Nanobody variants against Immunity protein 50 of a Saccharothrix saharensis polymorphic toxin system

Target sequence: MTVLADFEVIVKGFVDIGDGAHEFSVDFDTSGVYSGKPAVIALRVRGLTALSEYDPEILINDQYIGRITATHWSDPKLQAEAANHWYSQHTAFAGHLLNNGKNTFRVRALKLKDPKPGNEYDNFAISSVVCFYHQEK

Starting nanobody: QVKLEESGGGLVQAGRSLRLSCAASEHLDDFSYVGWFRQAPGKERESVAVIFISADVLSYADSVKGRFTISRDNAKKTLYLQMNSLKPEDTAVYYCAAKKYGFSGPVSWGQGTQVTVSS

Structure prediction before any mutation:
């Protein structure tokens, strides 16, 4: 049995998430999935400013795999400044969560503790979402 | 300030179709996303179908996949929602919304149009 690496580009452009559209989902296909090794979601993120307890959730096929995180600072001014930069992130997950065929990638923002109109969710963007996985031959 | 005006709502029998329209005051390609949202009585507003412009992705709520289709006519600055195979649980006020690029840009909302699906 030969195990190879492959990848699928899930999102090429930018996706704004937060107030209004606080959840994003999109389907992507994988084939020949070798479930014996981890898979990885890689993405870029910008704009997260809330406390880490509000970091958005990442799901594959309705299974939670982790959070979208940014560098968090105790000083809100430094946190706001850091949020103006794009950060790359990788989230590894169990390869058996991938289907042979259709999968769903989902990001869910969390509602802030004291939500107000126009400030119900932390507002952020993601881009360059890629799933790396192993294939068997 | 972006102006959005919905139309096409009404009372419809289950299994039938409706098409909602949303006229925008600006070109739709100038937004980060444009989409349809709904709020049923006693429930929070939820996404129904959204076009993420830069990503060129159509994102649908699971409950409407295969039945609803979002589309746009950029020349007319109009967003559409084709709703087929309507169910009583689709009863809600439907809102058109648009967001400009940028984290601090507000979401602009239409006034809403009522859709009522009778069994």
């Amino acid at each position: 049995m030969t195990v190879l690496a492959d990848f699928e580009v899930i999102v090429k452009g930018f996706v704004d998430i937060g107030d209004g559209a606080h959840e994003f989902s999109v389907d992507f296909d994988t084939s020949g999935v070798y479930s014996g090794k981890p898979a990885v979601i890689a993405l870029r993120v910008r704009g997260l400013t809330a406390l880490s307890e509000y970091d958005p959730e990442i799901l594959i096929n309705d299974q939670y795999i982790g959070r979208i995180t940014a560098t968090h600072w105790s000083d809100p001014k430094l946190q706001a400044e850091a949020a103006n930069h794009w950060y790359s992130q990788h989230t590894a997950f169990a390869g058996h969560l991938l289907n042979n065929g259709k999968n769903t990638f989902r990001v869910r923002a969390l509602k802030l503790k004291d939500p107000k109109p126009g400030n119900e969710y932390d507002n952020f963007a993601i881009s360059s979402v890629v799933c790396f996985y192993h294939q068997e031959k | 300030q972006v102006k959005l005006e919905e139309s096409g709502g009404g009372l419809v029998q289950a299994g039938r179709s409706l098409r909602l329209s949303c006229a925008a005051s600006e070109h739709l390609d100038d937004f980060s996303y444009v989409g349809w949202f709904r709020q049923a009585p006693g429930k929070e507003r939820e996404s129904v179908a959204v076009i993420f412009i830069s990503a060129d992705v159509l994102s649908y709520a699971d409950s409407v996949k295969g039945r609803f289709t979002i589309s746009r006519d950029n020349a007319k600055k109009t967003l559409y929602l084709q709703m087929n195979s309507l169910k009583p649980e689709d009863t809600a006020v439907y809102y058109c919304a648009a967001k400009k690029y940028g984290f601090s840009g507000p979401v602009s909302w239409g006034q809403g149009t009522q859709v009522t699906v009778s069994s």

The site combined target strand residues, including Phe14 to Asp16 and Phe24 to Asp27, with loops around Gly20, Gly47 and Asn123. The binder met it with all three CDRs and several framework residues. Numbering is sequential along each chain, not by an antibody scheme. All structures and binding changes were computed, and none was confirmed by measurement. Each variant was compared with the baseline, the best design up to that point.

1. The binder was changed by Phe103Val in CDR3, and the predicted result was stronger binding. Phenylalanine had packed on target Arg46, Gly47 and Phe124. Valine kept the last two and exchanged Arg46 for Asn123, suggesting that a compact hydrophobic group fitted this spot better. This became the baseline.

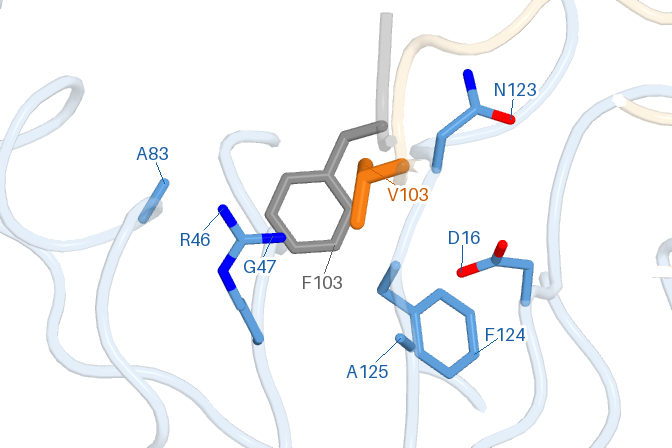
Phe103Val near target Arg46, Gly47, Asn123 and Phe124, with the old side chain gray, the new one orange and target residues blue. Dashes in these pictures mark polar contacts in a single prediction; the text follows the consensus of the predictions, so the two can differ.

2. Engineered into the baseline, Val107Ala in CDR3 greatly loosened predicted binding. Valine had only grazed target Asp19 and Gly20, and alanine made no lasting contact. Elsewhere some packing was gained, but binder Ser59 lost its hydrogen bond to target Ser25, and binder Val103 left target Asn123. The local contacts hardly explained so large a drop, so valine may have supported the loop's shape. The mutation was discarded.

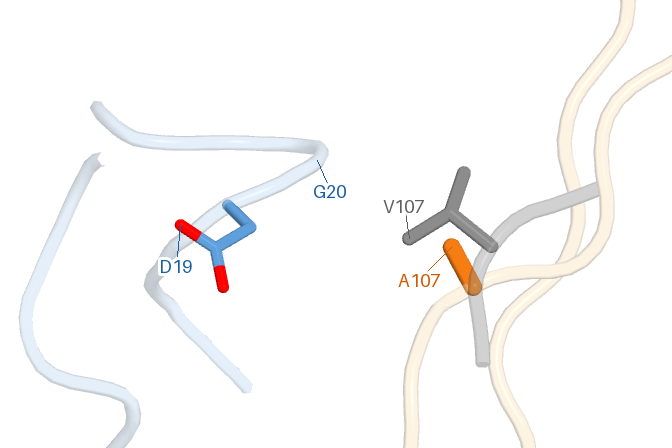
Val107Ala beside target Asp19 and Gly20.

3. Once Tyr33Arg + Ala55Tyr were in the sequence, predicted affinity was far lower. In CDR1, Tyr33 had packed on target Ala21 and hydrogen-bonded to the backbone of Asp19 and Ala21. In CDR2, Ala55 had rested on target Gly13. The variant could not be placed reliably, leaving open whether the missing ring or the added bulk mattered more. Neither mutation was kept.

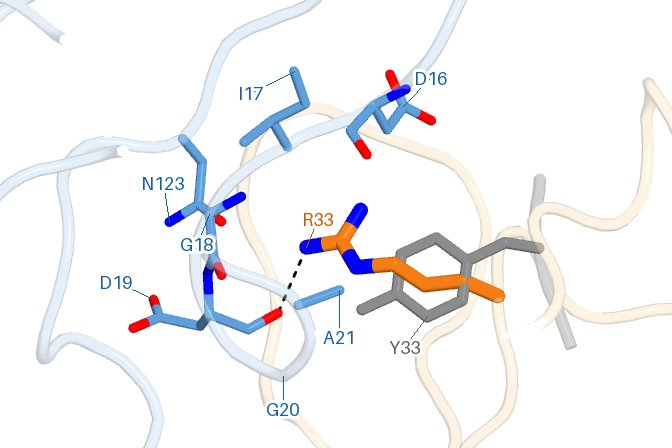
Tyr33Arg beside target Asp16, Asp19, Gly20 and Ala21.

4. Changing the binder by Tyr33Thr + Ser54Asn severely impaired modelled binding. Threonine scarcely reached target Asp16 and Ala21 and made neither of tyrosine's hydrogen bonds. Asparagine, in CDR2, retained serine's packing on target Phe14 and its bond to that backbone. Binder Phe37, Lys99 and Val103 each lost a packing contact. Position 33 was the likelier cause, though it was not isolated, and the baseline stood.

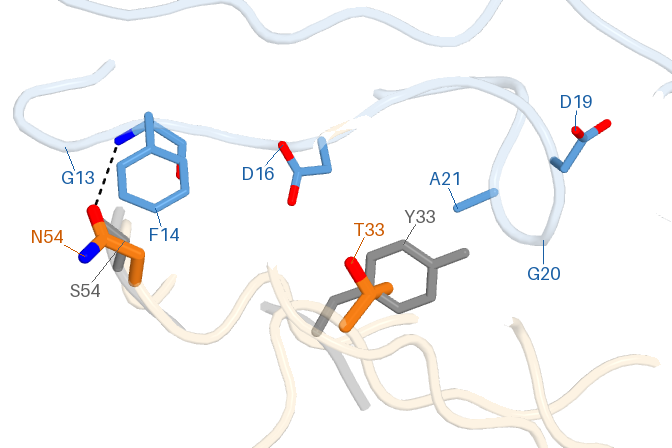
Tyr33Thr + Ser54Asn with target Phe14, Asp16, Asp19 and Ala21.

5. Introduced together, Phe52Tyr + Lys100Asn tightened predicted binding. Tyrosine in CDR2 packed on target Val15 and Phe24 just as phenylalanine had, while CDR3 position 100 only brushed target Asp16 with either residue. The contacts did not explain the gain or assign it to one mutation. Both were carried forward.

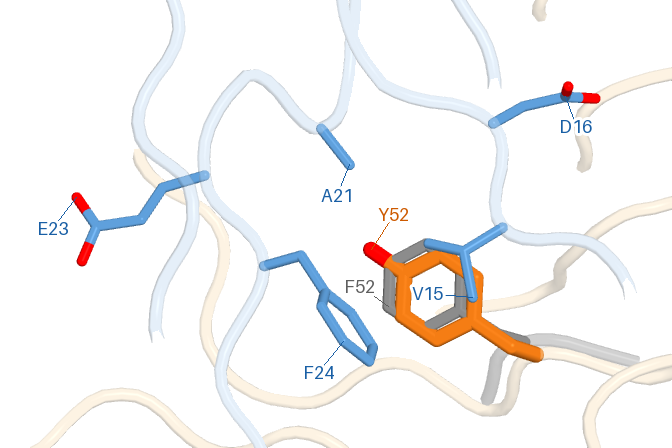
Phe52Tyr beside target Val15 and Phe24.

6. With Ser32Thr in CDR1, computed affinity was about the same. Threonine preserved the hydrogen bond to target Asp16 and added packing against it, and binder Tyr101 gained contact with target Phe14. Either small hydroxyl side chain apparently served this carboxylate, and the extra packing brought no clear benefit. Serine stayed.

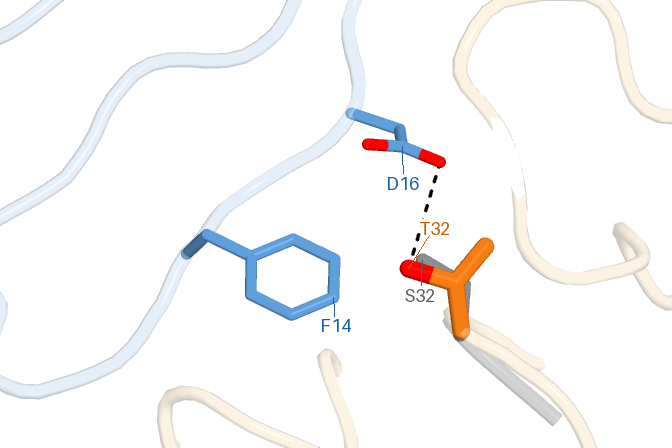
Ser32Thr beside target Phe14 and Asp16.

7. The binder was changed by Ser32Gly + Tyr33Leu, and a large loss of binding was predicted. Glycine gave up the hydrogen bond to target Asp16. Leucine lost tyrosine's packing and backbone bond at target Ala21 and only skimmed Asp16. Binder Lys99 also lost its packing and a salt bridge, present in the baseline, to Asp16. New packing by binder Tyr101 and Val103 evidently did not compensate, and the pair was dropped.

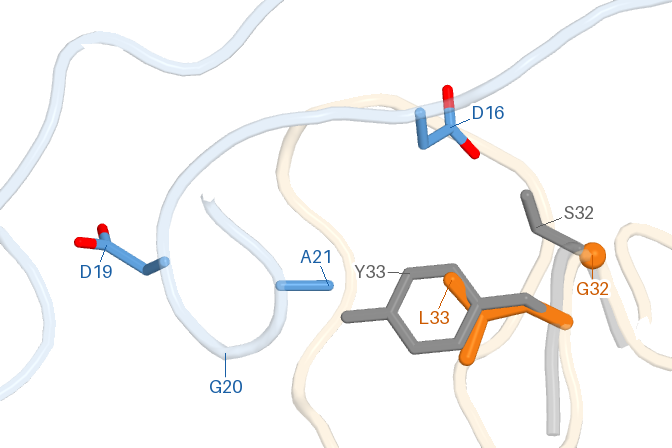
Ser32Gly + Tyr33Leu with target Asp16, Asp19, Gly20 and Ala21.

8. Built into the baseline, Ser54Ile + Gly102Asp weakened modelled binding. Isoleucine still packed on target Phe14 but had no polar group to bond with its backbone. In CDR3, Gly102 had lain just within reach of target Asp16, whereas aspartate made no stable contact, and the salt bridge from binder Lys99 disappeared. Both the lost hydrogen bond and an added negative charge near Asp16 could have contributed. The baseline was unchanged.

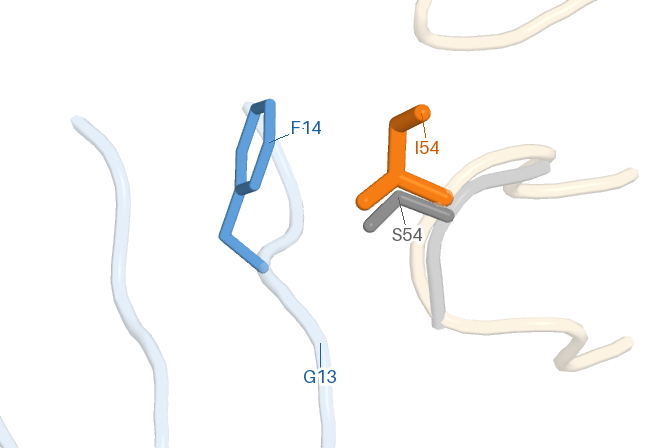
Ser54Ile beside target Gly13 and Phe14.

9. Once Ser54Asp + Ser104Arg were in place, predicted affinity was higher. Aspartate maintained the packing and backbone hydrogen bond at target Phe14. Ser104 in CDR3 had made no consistent contact, but the longer arginine hydrogen-bonded to the backbone of target Gly47. Binder Tyr101 also packed on Phe14. The new bond was a plausible source of the gain, although the mutations were not separated. This became the baseline.

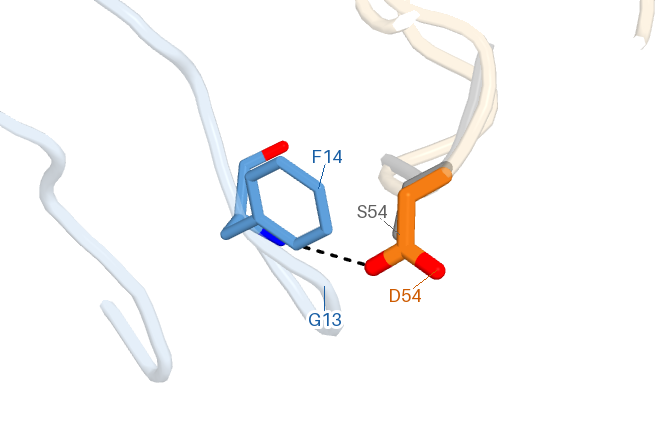
Ser54Asp beside target Gly13 and Phe14.

10. Changing the binder by Tyr33Leu alone sharply impaired predicted binding. Tyrosine had packed on target Asp16 and Ala21 and bonded to the Ala21 backbone, while leucine made only glancing contact with both. The salt bridge from binder Lys99 and the hydrogen bond from binder Arg104 went too. Hydrophobicity alone was evidently insufficient here, where tyrosine offered both a broad ring and a far-reaching hydroxyl. Tyr33 was retained.

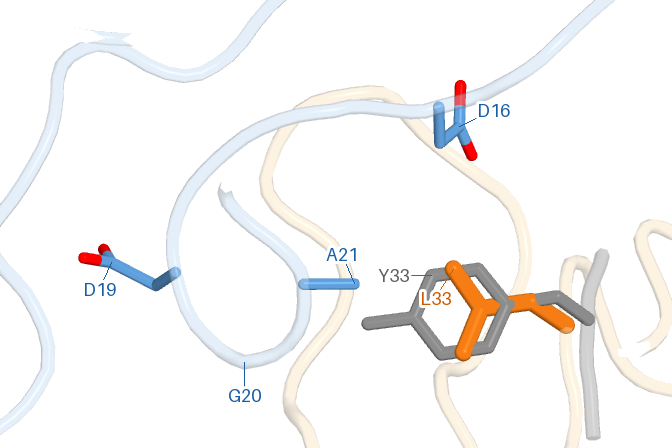
Tyr33Leu with target Asp16, Asp19, Gly20 and Ala21.

11. Engineered into the baseline, Ser32Ala + Tyr52Leu greatly loosened computed binding. No dependable pose emerged, so the new contacts were unknown. Alanine lacked the hydroxyl that had bonded to target Asp16, and leucine lacked the ring that had covered target Val15 and Phe24. Either loss might have been responsible, and both mutations were set aside.

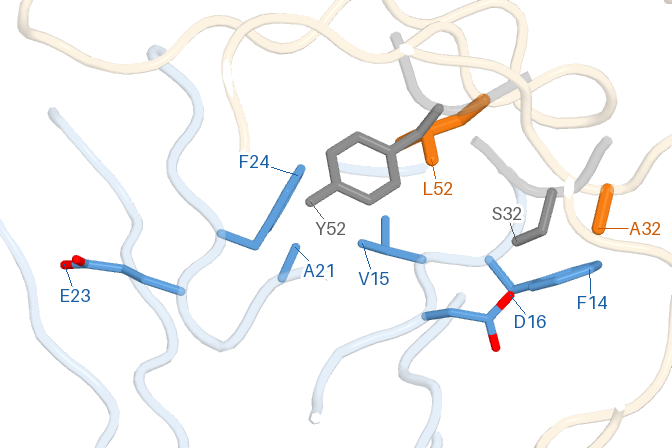
Ser32Ala + Tyr52Leu with target Val15, Asp16 and Phe24.

12. With Val103Gly + Arg104Ser in the sequence, expected affinity was lower. Valine's packing on target Asn123 and Phe124 gave way to faint contact with Asp16 and Asn123. Serine lost the bond to the target Gly47 backbone, and binder Lys99 lost its salt bridge. Shortening both side chains probably relaxed CDR3's hold on the target. The baseline stood.

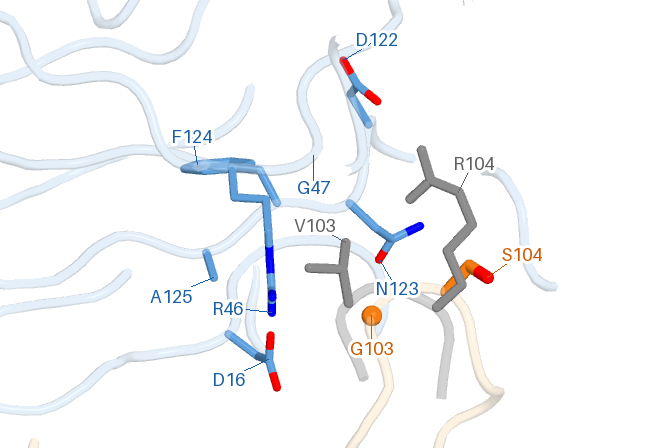
Val103Gly + Arg104Ser with target Asp16, Gly47, Asn123 and Phe124.

13. The binder was changed by Asp54Tyr + Arg104Leu, and weaker binding was predicted. Tyrosine packed on target Phe14 without bonding to its backbone. Leucine only grazed target Asn123 and could not replace arginine's bond to Gly47. Two hydrogen bonds to target backbone were thus lost, in shares of the effect that remained unresolved. Neither mutation was adopted.

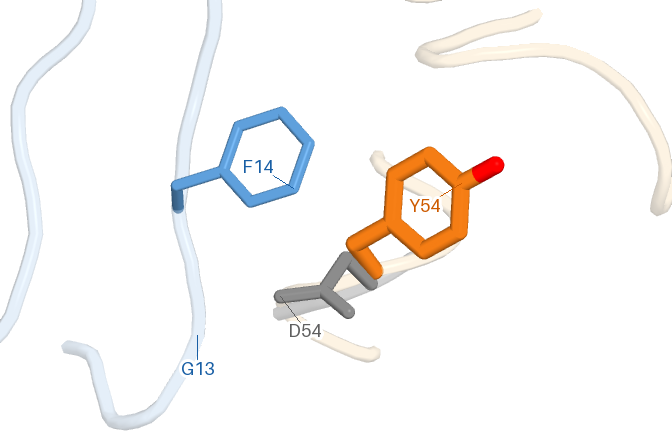
Asp54Tyr beside target Gly13 and Phe14.

14. Introduced on its own, Asp54Gly loosened modelled binding. Both the packing and the hydrogen bond at target Phe14 vanished, with no other contact changes. This showed that the side chain contributed in the model, though glycine may also have made the loop more flexible. Asp54 stayed.

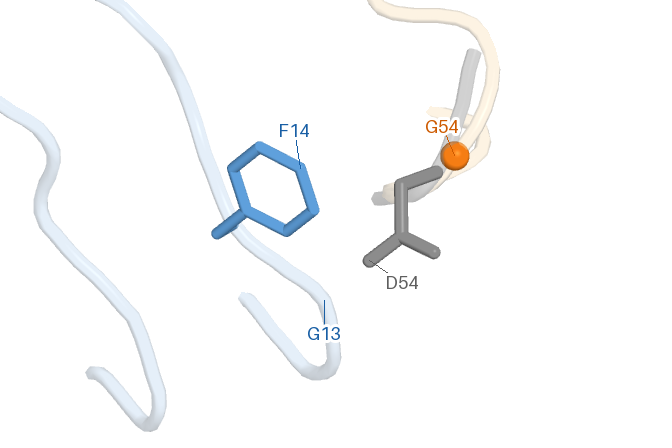
Asp54Gly beside target Gly13 and Phe14.

15. Once Tyr33His + Ala55Gly were in the sequence, predicted affinity was much lower. The binder's placement was too uncertain to assign contacts. Histidine's shorter reach may not have spanned the gap to the target Ala21 backbone, and glycine removed the methyl that had rested on target Gly13. The effects could not be separated, and the pair was discarded.

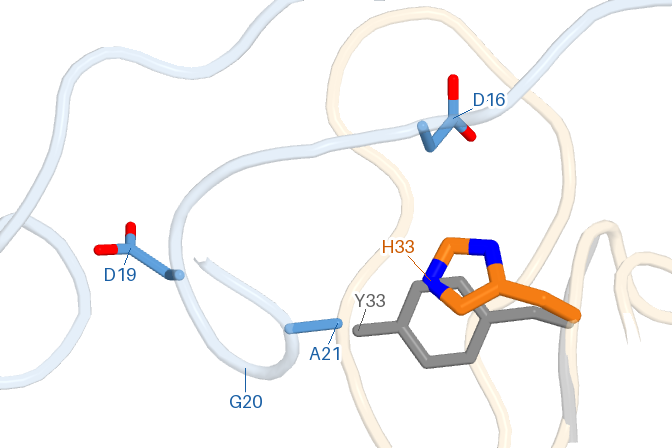
Tyr33His, laid onto the baseline pose, with target Asp16, Asp19, Gly20 and Ala21.

16. Changing the binder by Tyr52Arg severely impaired computed binding, and no trustworthy pose was found. Tyrosine had packed on target Val15 and Phe24. A flexible, charged side chain was probably a poor match for this hydrophobic patch, which had accepted both phenylalanine and tyrosine. Tyr52 was kept.

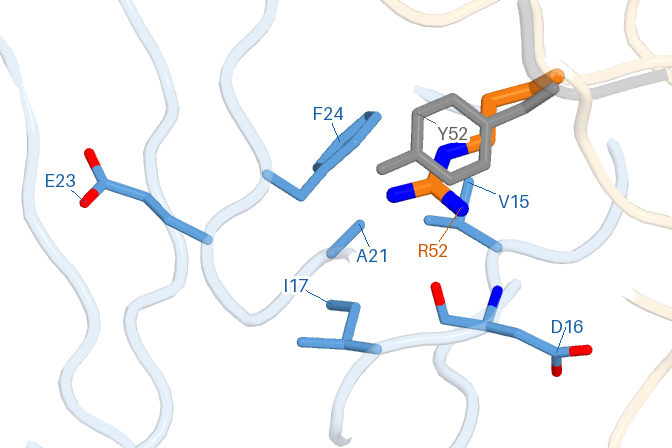
Tyr52Arg, laid onto the baseline pose, with target Val15, Asp16 and Phe24.

The best design overall was variant 9, carrying Phe52Tyr + Ser54Asp + Lys100Asn + Phe103Val + Ser104Arg. It had a confidently modelled interface and was predicted to bind far better than the starting nanobody.

Final sequence: QVKLEESGGGLVQAGRSLRLSCAASEHLDDFSYVGWFRQAPGKERESVAVIYIDADVLSYADSVKGRFTISRDNAKKTLYLQMNSLKPEDTAVYYCAAKNYGVRGPVSWGQGTQVTVSS

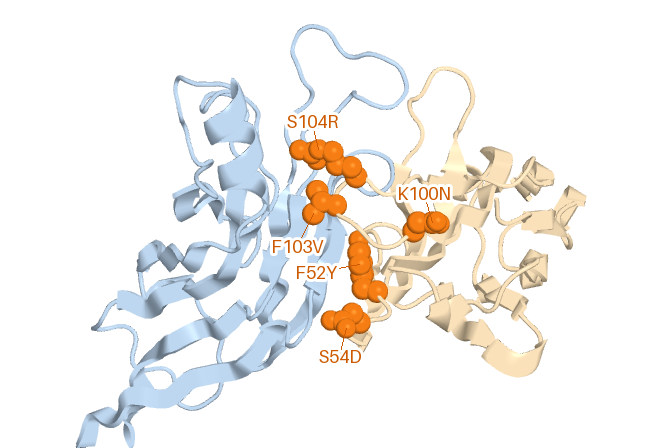
The whole final complex, with the target pale blue, the binder pale orange and side chains that differ from the start as orange spheres.

The predictions favored tyrosine at binder position 33, against target Asp16 and Ala21, and an aromatic ring at 52, over target Val15 and Phe24. They favored a small hydroxyl at 32 for target Asp16, and a short polar side chain at 54 able to bond to the target Phe14 backbone. In CDR3 they favored valine at 103, against target Asn123 and Phe124, and valine at 107 despite its sparse contacts. Arginine at 104, reaching the target Gly47 backbone, also appeared useful, though it was never tested alone.

The final model also paired binder Glu44, Asp62, Lys65 and Lys99 with target Lys111, Arg106, Asp27 and Asp16, respectively, but these binder positions were not varied. The clearest changes to avoid were replacing Tyr33, putting arginine at 52, trimming Val107 to alanine and removing the side chain at 54. Bulky residues at 54 and glycine at 32, 55 or 103 also appeared only in variants predicted to bind less well, although always alongside a second mutation.